Redesigning a minibinder for a bacterial DUF4288 protein

The target is a bacterial DUF4288 domain-containing protein.

Target sequence: MWIFTNKGFLSIVEDRNDPERLLVRARYEGDIERHFGGAVEVLELEDSDYRFRAFLPREEVRTAIDRELSSLDYGNFKNSFDCDNVSLSKAVREERHDALFRVWSTMVESQEAVRRP

Starting minibinder, 90 residues: GVLDAIRQVLERLAARDGHTTGPYEVSVFVNARDADGRLRDVRAYLVLSRRTGKLNVAWLDARTARLVRMTPAQKEDAGREVLAILRAMQ

Folding the sequences together gives this model.
């Protein structure tokens, strides 16, 4: 599962070795902690596709996602990222906003490709 | 060393399994001593980058998934057991 929130981007997959845990993965420092709190143990893996990873109880991940849904108060997701992450540098916020726009553009292109033979 | 041998076995396993995208990830469970000398059930979380060949290893408590403090010598001993298990999987 890929989840984009105004706190960041998470990849969430099963832990093949424990059905009561999930493997939460992120590309950016802080994205996991912004969802789960600063006490979470985050692994950093150099030169990996997802540099940051945490094995978290399934219930803890469910609770964090429910909190994101319950607190959702924006009409434009990409603009909400800029407003809610002012602690990040302007350059980082701009790059991350531009990346989100590229995701949106990619999915528009995919939609058009499916409609055309 | 032991980590390079692990990397080489993981490269062969990834190729055998037809793994073509993203890192190759394996967990191997061993008993190992922590820095306090206590025998622990340890999960060696192995992540091989197929793009760069970089091997990352995290030594986790098998029950809690928290990092286990281990000395370099303890990691090497546990790594030899990990290597033996991986070789048996080929």
């Amino acid at each position: 599962m890929w989840i984009f929130t105004n706190k960041g981007f998470l990849s969430i997959v099963e832990d093949r070795n424990d059905p009561e845990r999930l493997l939460v993965r992120a590309r950016y420092e802080g994205d996991i902690e912004r969802h789960f709190g600063g006490a979470v143990e985050v692994l950093e893996l150099e030169d990996s596709d997802y540099r940051f990873r945490a094995f978290l109880p399934r219930e803890e991940v469910r609770t964090a996602i429910d909190r994101e849904l319950s607190s959702l108060d924006y009409g434009n997701f990409k603009n909400s990222f800029d407003c809610d992450n002012v602690s990040l540098s302007k350059a980082v916020r701009e790059e991350r906003h531009d990346a989100l726009f590229r995701v949106w553009s990619t999915m528009v292109e995919s939609q058009e490709a499916v409609r055309r033979p | 060393g032991v980590l390079d041998a692990i990397r080489q076995v993981l490269e062969r396993l990834a190729a055998r399994d037809g793994h073509t995208t993203g890192p190759y990830e394996v967990s191997v469970f061993v008993n190992a001593r922590d820095a306090d000398g206590r025998l622990r059930d340890v999960r060696a979380y192995l992540v091989l980058s197929r793009r760069t060949g970089k091997l990352n290893v995290a030594w986790l408590d098998a029950r809690t998934a928290r990092l286990v403090r281990m000395t370099p010598a303890q990691k090497e001993d546990a790594g030899r057991e990990v290597l033996a298990i991986l070789r048996a999987m080929q």

All structures and outcomes here are computed predictions, and none has been confirmed by experiment.

The first variant changes the binder's phenylalanine 29 to tyrosine and lysine 54 to serine. Phe29, on the first strand, rests against target Asn17, while Lys54, on the third, forms a salt bridge with target Glu46 and touches Asp47. The pair is predicted to be neutral for binding, so the starting sequence remains the working design. Tyr29 keeps its contact, but Ser54 only grazes Asp47, which suggests that the lysine's salt bridge is dispensable.

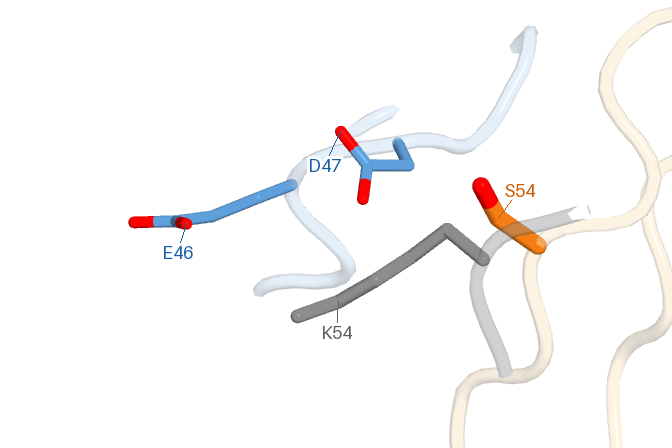
Lysine 54 to serine near target Glu46 and Asp47, with the old side chain gray, the new one orange and target residues blue. Here and below, any dashes link polar atoms that lie close in one sampled model; some don't hold up in repeat predictions, and the text doesn't count them.

Next come two loop replacements, threonine 64 to proline and leucine 67 to methionine. Thr64 brushes target Arg21, and Leu67 lies against target Glu41 and Leu43, with a backbone hydrogen bond to Glu41. Predicted binding strength seems lower than for the working design, which stays. The contacts are unchanged and offer no explanation, though proline may constrain the loop awkwardly.

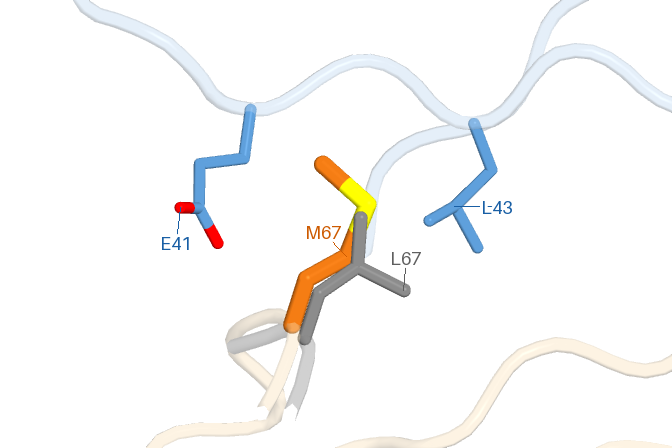
Leucine 67 to methionine beside target Glu41 and Leu43.

Let's talk about phenylalanine 29 to tyrosine together with arginine 43 to proline. Both old residues touch target Asn17. Arg43, on the second strand, also hydrogen-bonds to it, meets target Phe55 and forms a salt bridge with Asp15. The pair is predicted to hurt binding badly and is dropped. No reliable complex emerges. Since Tyr29 was tolerated earlier, suspicion falls on proline, which removes the charge and fits poorly in a strand.

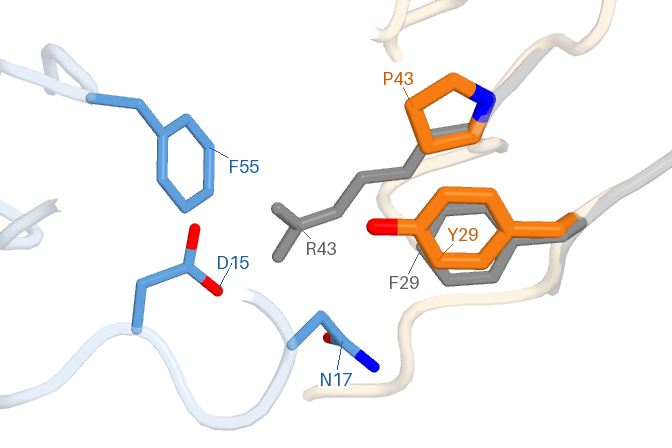
Arginine 43 to proline and phenylalanine 29 to tyrosine, overlaid on the earlier pose near target Asp15, Asn17 and Phe55.

Back in the loop, a variant changes arginine 63 to aspartate and alanine 65 to glycine. The backbone of Arg63 hydrogen-bonds to target Arg21, and Ala65 nestles against target Arg21 and Phe55. This is a predicted loss for binding and is not kept. Asp63 preserves the backbone bond, but Gly65 leaves Phe55 and hardly reaches Arg21. Removing alanine's methyl group may cost a snug contact and loosen the loop.

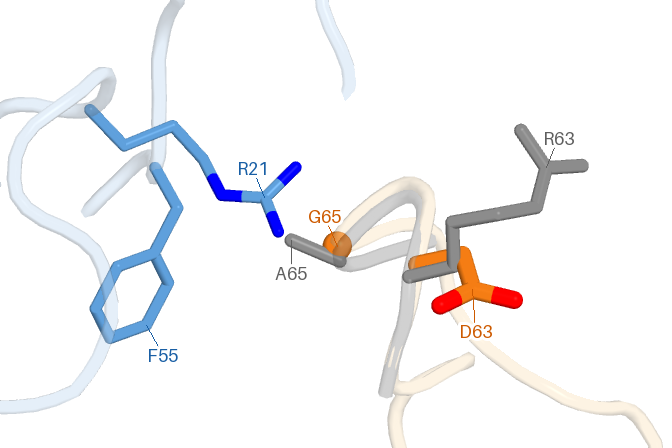
Alanine 65 to glycine and arginine 63 to aspartate beside target Arg21 and Phe55.

Another variant changes asparagine 56 to tyrosine and alanine 65 to tryptophan. Asn56, on the third strand, touches target Leu45 and hydrogen-bonds to the backbone of Glu46, while Ala65 sits against target Arg21 and Phe55. With these replacements, the complex is expected to form far less readily, so both are discarded. The binder has no dependable placement. Either large ring could plausibly crowd a site that held a small residue.

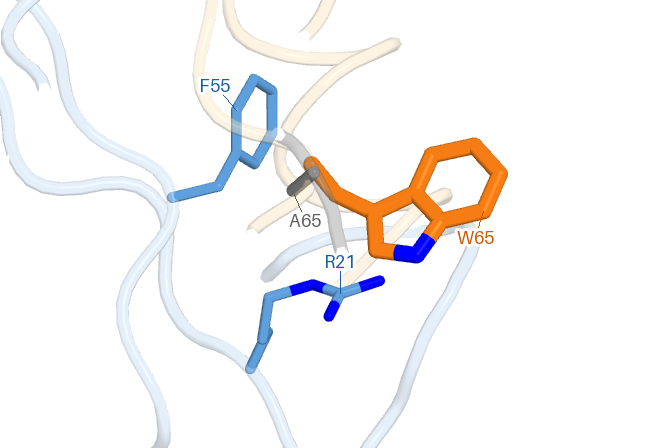
Alanine 65 to tryptophan, overlaid on the earlier pose near target Arg21 and Phe55.

Now take serine 27 to aspartate and lysine 54 to arginine. Ser27, on the first strand, just reaches target Asn17, and Lys54 pairs with target Glu46 beside Asp47. Placed in the working design, these replacements favorably shift predicted binding, and both are carried forward. Asp27 hydrogen-bonds to Asn17, while the binder's Arg43 gives up its own bond there. Arg54 lies along Glu46 and Asp47, forming a salt bridge with Asp47. Aspartate is a good hydrogen bond acceptor, and arginine's broad charged tip suits an acidic loop, so either could contribute.

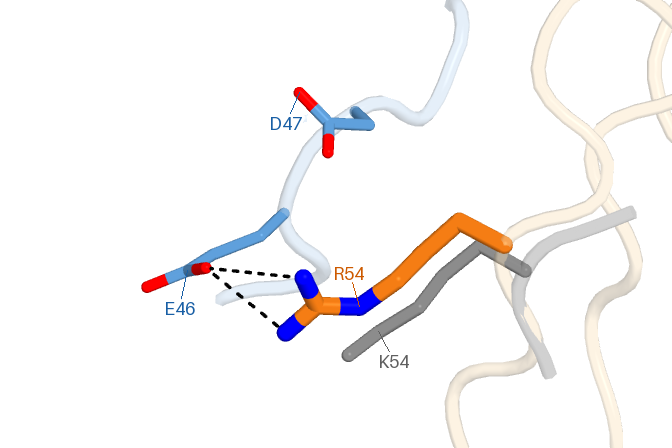
Lysine 54 to arginine beside target Glu46 and Asp47.

The next replacements are glutamate 25 to tyrosine and asparagine 56 to tyrosine. Glu25, on the first strand, forms salt bridges with target Arg16, Arg25 and Arg53, and Asn56 bonds to the backbone of target Glu46. The combination is predicted to be strongly unfavorable for binding and is set aside. Its docking is too uncertain to interpret. Tyrosine cannot balance the arginine cluster as glutamate does, but Tyr56 has now appeared in both this and an earlier large loss, so either may be responsible.

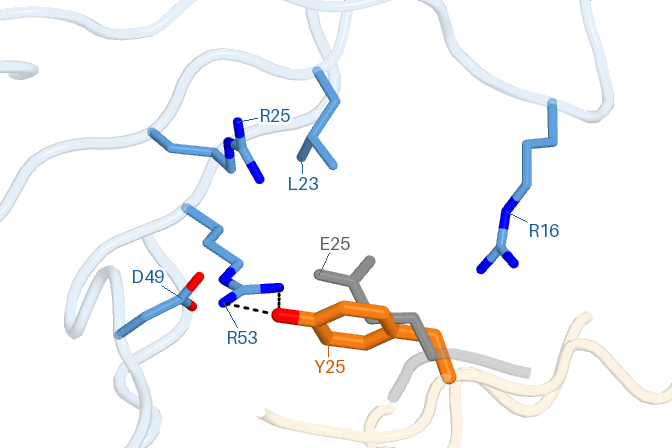
Glutamate 25 to tyrosine with target Arg16, Leu23, Arg25, Asp49 and Arg53.

Consider phenylalanine 29 to asparagine with tyrosine 45 to tryptophan. Phe29 touches target Asn17. Tyr45, on the second strand, lies against target Leu43 and Phe55 and hydrogen-bonds to Arg53. Predicted binding strength seems far lower than for the working design, which is retained. The variant finds no convincing position on the target. Tryptophan is bulkier and lacks tyrosine's hydroxyl, and asparagine offers less surface than phenylalanine, so both could weaken the fit.

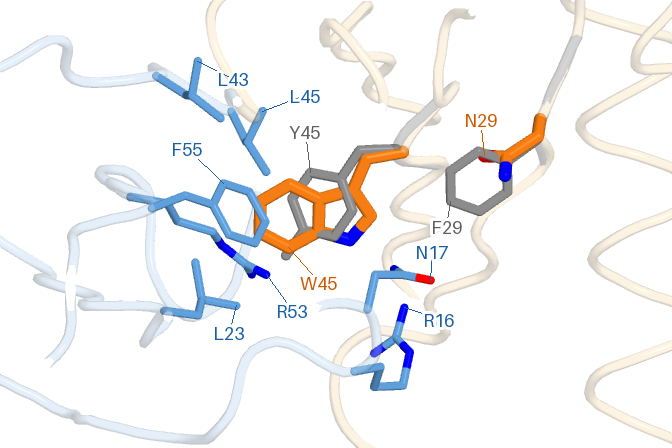
Tyrosine 45 to tryptophan and phenylalanine 29 to asparagine, overlaid on the earlier pose near target Asn17, Leu43, Arg53 and Phe55.

Let's turn to proline 23 to aspartate and arginine 63 to alanine. Pro23, on the first strand, touches target Asp49, and Arg63 holds target Arg21 through its backbone. The pair is predicted to help binding, and both join the working design.

Asp23 forms a salt bridge with target Arg53, touches Ser48 and Asp49, and hydrogen-bonds to the backbone of Asp49 and Tyr50. These gains seem to outweigh the nearby negative charge of Asp49. The binder's Thr52 also picks up a hydrogen bond to the backbone of target Asp47. Ala63 keeps its backbone bond, so Asp23 is the likelier contributor, although neither replacement is tested alone.

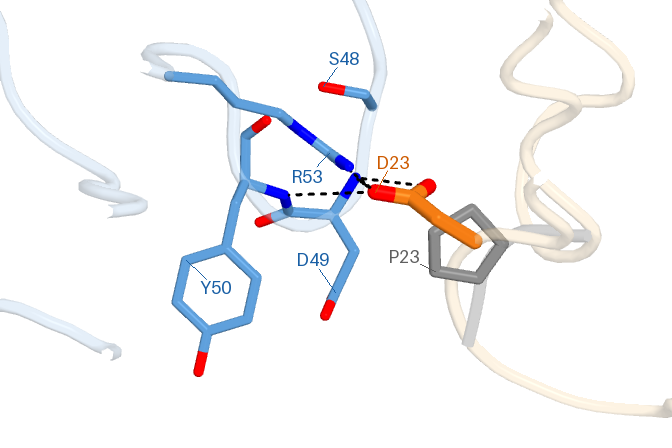
Proline 23 to aspartate among target Ser48, Asp49, Tyr50 and Arg53.

The following variant changes glycine 22 to lysine and aspartate 27 to tyrosine. Gly22, in a loop, skims target Asp49. Asp27 by now has a salt bridge with target Arg16 as well as its bond to Asn17. This is a large predicted loss for binding, and neither replacement stays. The modelled complex is unreliable. Tyrosine removes the charge that matched Arg16, and lysine may restrict a backbone that needs glycine's freedom.

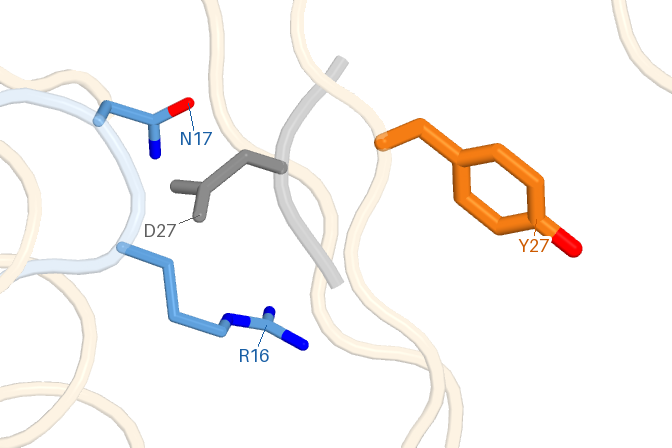
Aspartate 27 to tyrosine, overlaid on the earlier pose near target Arg16 and Asn17.

Next are aspartate 4 to glutamate and leucine 67 to glutamine. Asp4, in the first helix, has no lasting contact with the target, while Leu67 meets target Glu41 and Leu43. With these replacements, the complex is expected to form about as readily, and the working design stands. Gln67 keeps leucine's contacts, including the backbone bond, though the binder's Arg66 loses its salt bridge to Glu41. Position 67 apparently need not be hydrophobic.

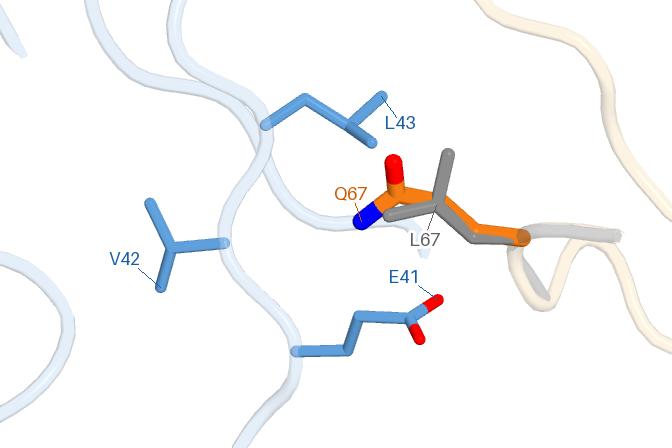
Leucine 67 to glutamine beside target Glu41, Val42 and Leu43.

Then come tyrosine 45 to phenylalanine and alanine 62 to valine. Tyr45 sits against target Leu43, Arg53 and Phe55, hydrogen-bonding to Arg53, and the loop residue Ala62 grazes target Arg21. In the working design, the pair shifts predicted binding sharply for the worse, and it is dropped. Neither new residue holds a consistent target contact. Phenylalanine lacks only the hydroxyl, so, as with tryptophan, the missing bond to Arg53 is a plausible cause. The branched valine could also disturb the loop.

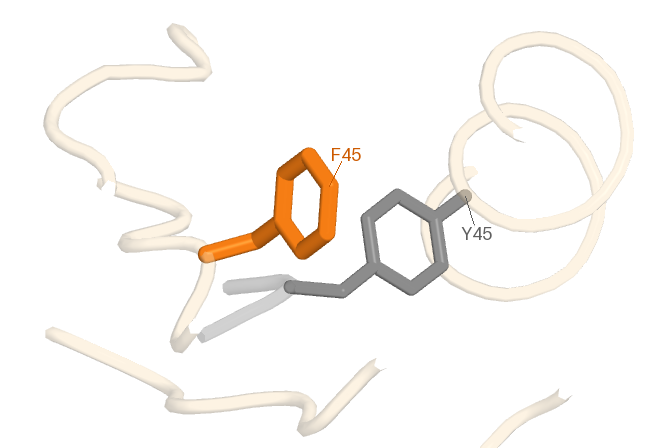
Tyrosine 45 to phenylalanine, with the old binder overlaid on the new pose and no target residue close enough to draw.

Two more loop replacements are arginine 51 to threonine and arginine 66 to asparagine. Arg51 lightly touches target Asp47 and Ser48, and Arg66 forms a salt bridge with target Glu41. The pair is predicted to be unfavorable for binding and is not adopted. Thr51 loses touch with the target, and Asn66 scarcely reaches Glu41. Removing positive charge near acidic residues may be the cost, though the Gln67 variant lost the same bridge without evident harm.

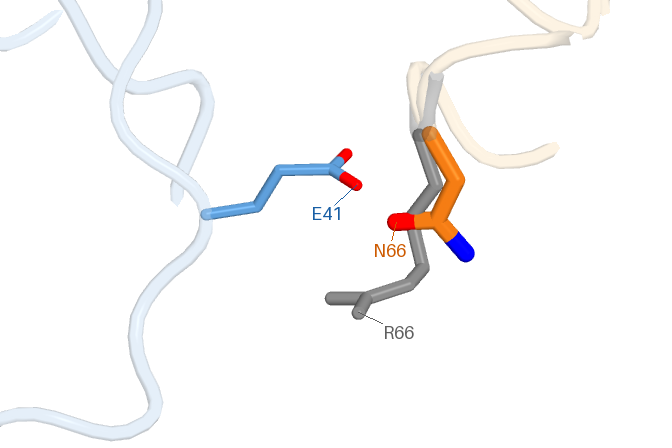
Arginine 66 to asparagine beside target Glu41.

Another variant changes phenylalanine 29 to threonine and arginine 43 to isoleucine. Both old residues lean on target Asn17, and Arg43 also touches target Phe55 and pairs with Asp15, despite lying near the positive Arg21. Predicted binding strength seems far below that of the working design, which stays. Thr29 only brushes Asn17, and Ile43 loses Asp15 and Phe55. Isoleucine suits strands, so this result hints that reach and charge matter at position 43, although the missing ring at 29 may share the blame.

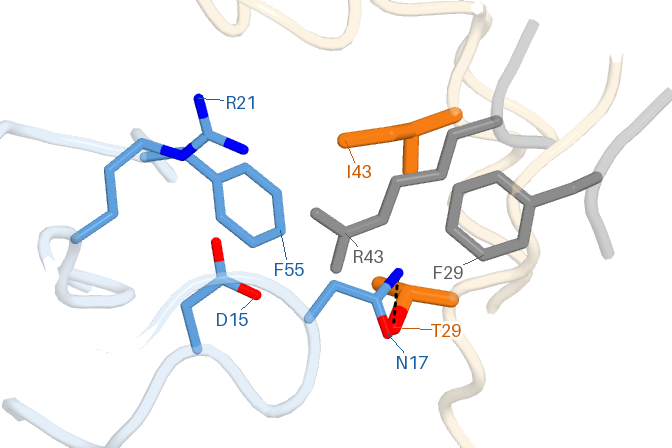
Arginine 43 to isoleucine and phenylalanine 29 to threonine near target Asp15, Asn17, Arg21 and Phe55.

Let's look at phenylalanine 29 to tyrosine with aspartate 77 to glutamate. Phe29 rests on target Asn17, while Asp77, in the second helix, makes no steady target contact. The pair is predicted to hurt binding and is left behind. Tyr29 adds a hydrogen bond to Asn17, Glu77 stays clear of the target, and the binder's Thr52 no longer presses against target Asp47. These small changes do not clearly explain the loss, but they show that an extra hydrogen bond guarantees nothing.

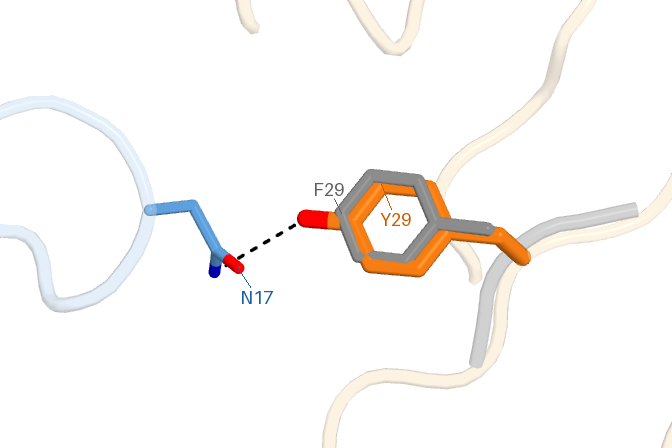
Phenylalanine 29 to tyrosine beside target Asn17.

Now consider glutamate 25 to proline and serine 49 to alanine. Glu25 forms salt bridges with target Arg25 and Arg53, and its backbone hydrogen-bonds to Arg16. Ser49, on the second strand, bonds to the backbone of target Asp47. This is a large predicted loss for binding, so both are discarded. No trustworthy arrangement is found. Proline, like tyrosine before it, removes the charge facing the arginines and may also distort the strand, while alanine lacks serine's bonding hydroxyl.

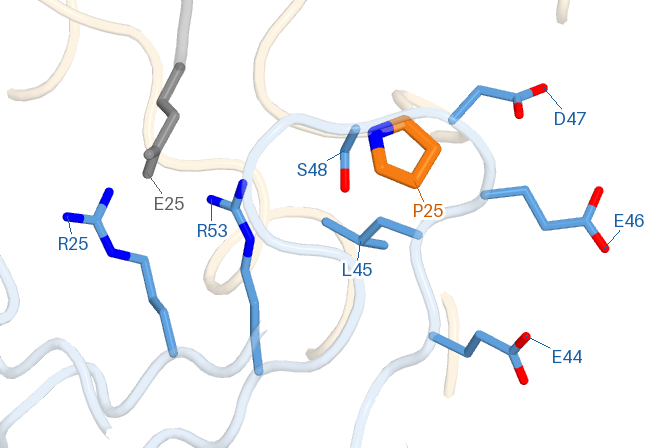
Glutamate 25 to proline, overlaid on the earlier pose near target Arg25, Arg53 and the stretch from Glu44 to Ser48.

Take aspartate 23 to leucine with leucine 60 to methionine. Asp23 pairs with target Arg53 and bonds to the backbone of Asp49 and Tyr50. Leu60, on the third strand, lies against target Leu43 and Phe55. With these replacements, the complex is expected to form far less readily, and the working design is kept. Leu23 touches only Ser48, Met60 loses Leu43, and the binder's Glu25 loses its bridge to target Arg25. A nonpolar side chain cannot sustain aspartate's bonds, which probably adds to the poorer hydrophobic fit at 60.

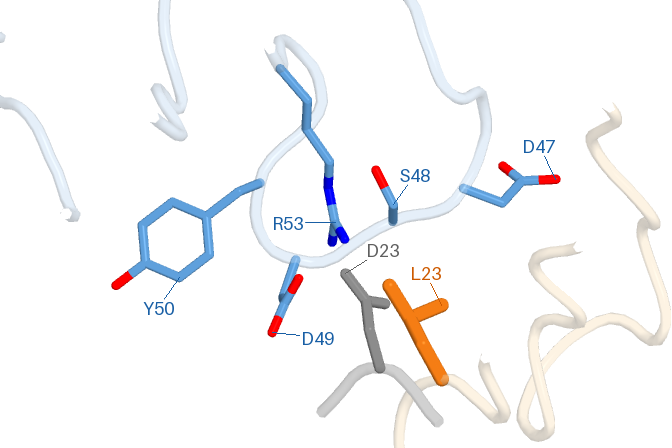
Aspartate 23 to leucine near target Asp47, Ser48, Asp49, Tyr50 and Arg53.

The best design overall carries proline 23 to aspartate, serine 27 to aspartate, lysine 54 to arginine and arginine 63 to alanine. It is predicted to bind far better than the starting sequence, with a confidently modelled interface.

Final sequence: GVLDAIRQVLERLAARDGHTTGDYEVDVFVNARDADGRLRDVRAYLVLSRRTGRLNVAWLDAATARLVRMTPAQKEDAGREVLAILRAMQ

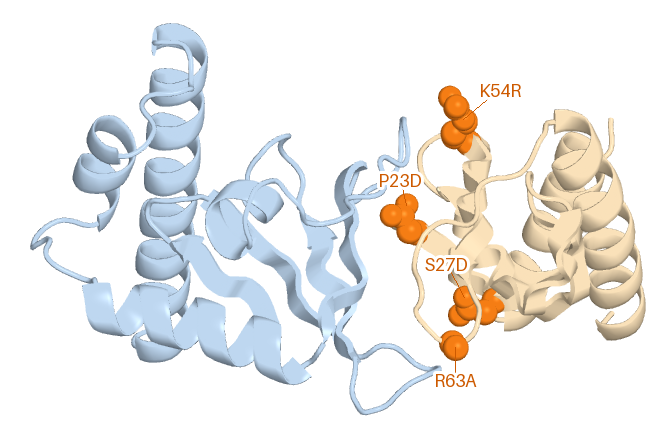
The final complex, with the target pale blue, the binder pale orange and side chains that differ from the start as orange spheres.

Because every variant pairs two replacements, the lessons for single positions are inferences. Above all, the predictions favor an acidic first strand, with the binder's Asp23, Glu25 and Asp27 facing target Arg53, Arg25 and Arg16. Where the target is acidic, they favor arginine: at 43 for target Asp15 and, less certainly, at 54 for Glu46 and Asp47 and at 66 for Glu41.

The target's hydrophobic patch of Leu43, Leu45 and Phe55 is met by the binder's Tyr45, Val47, Leu60 and Ala65. The predictions favor tyrosine at 45, able both to cover that patch and to bond to target Arg53, and phenylalanine at 29 against Asn17. Small polar residues at 49, 52 and 56 bond to the target backbone at Glu46 and Asp47. Positions 63 and 67 bond through their own backbones and seem less demanding about side chains.

The predictions argue against proline at 25 or 43, bulky rings at 56 or 65, and any replacement that strips the first strand of its negative charges.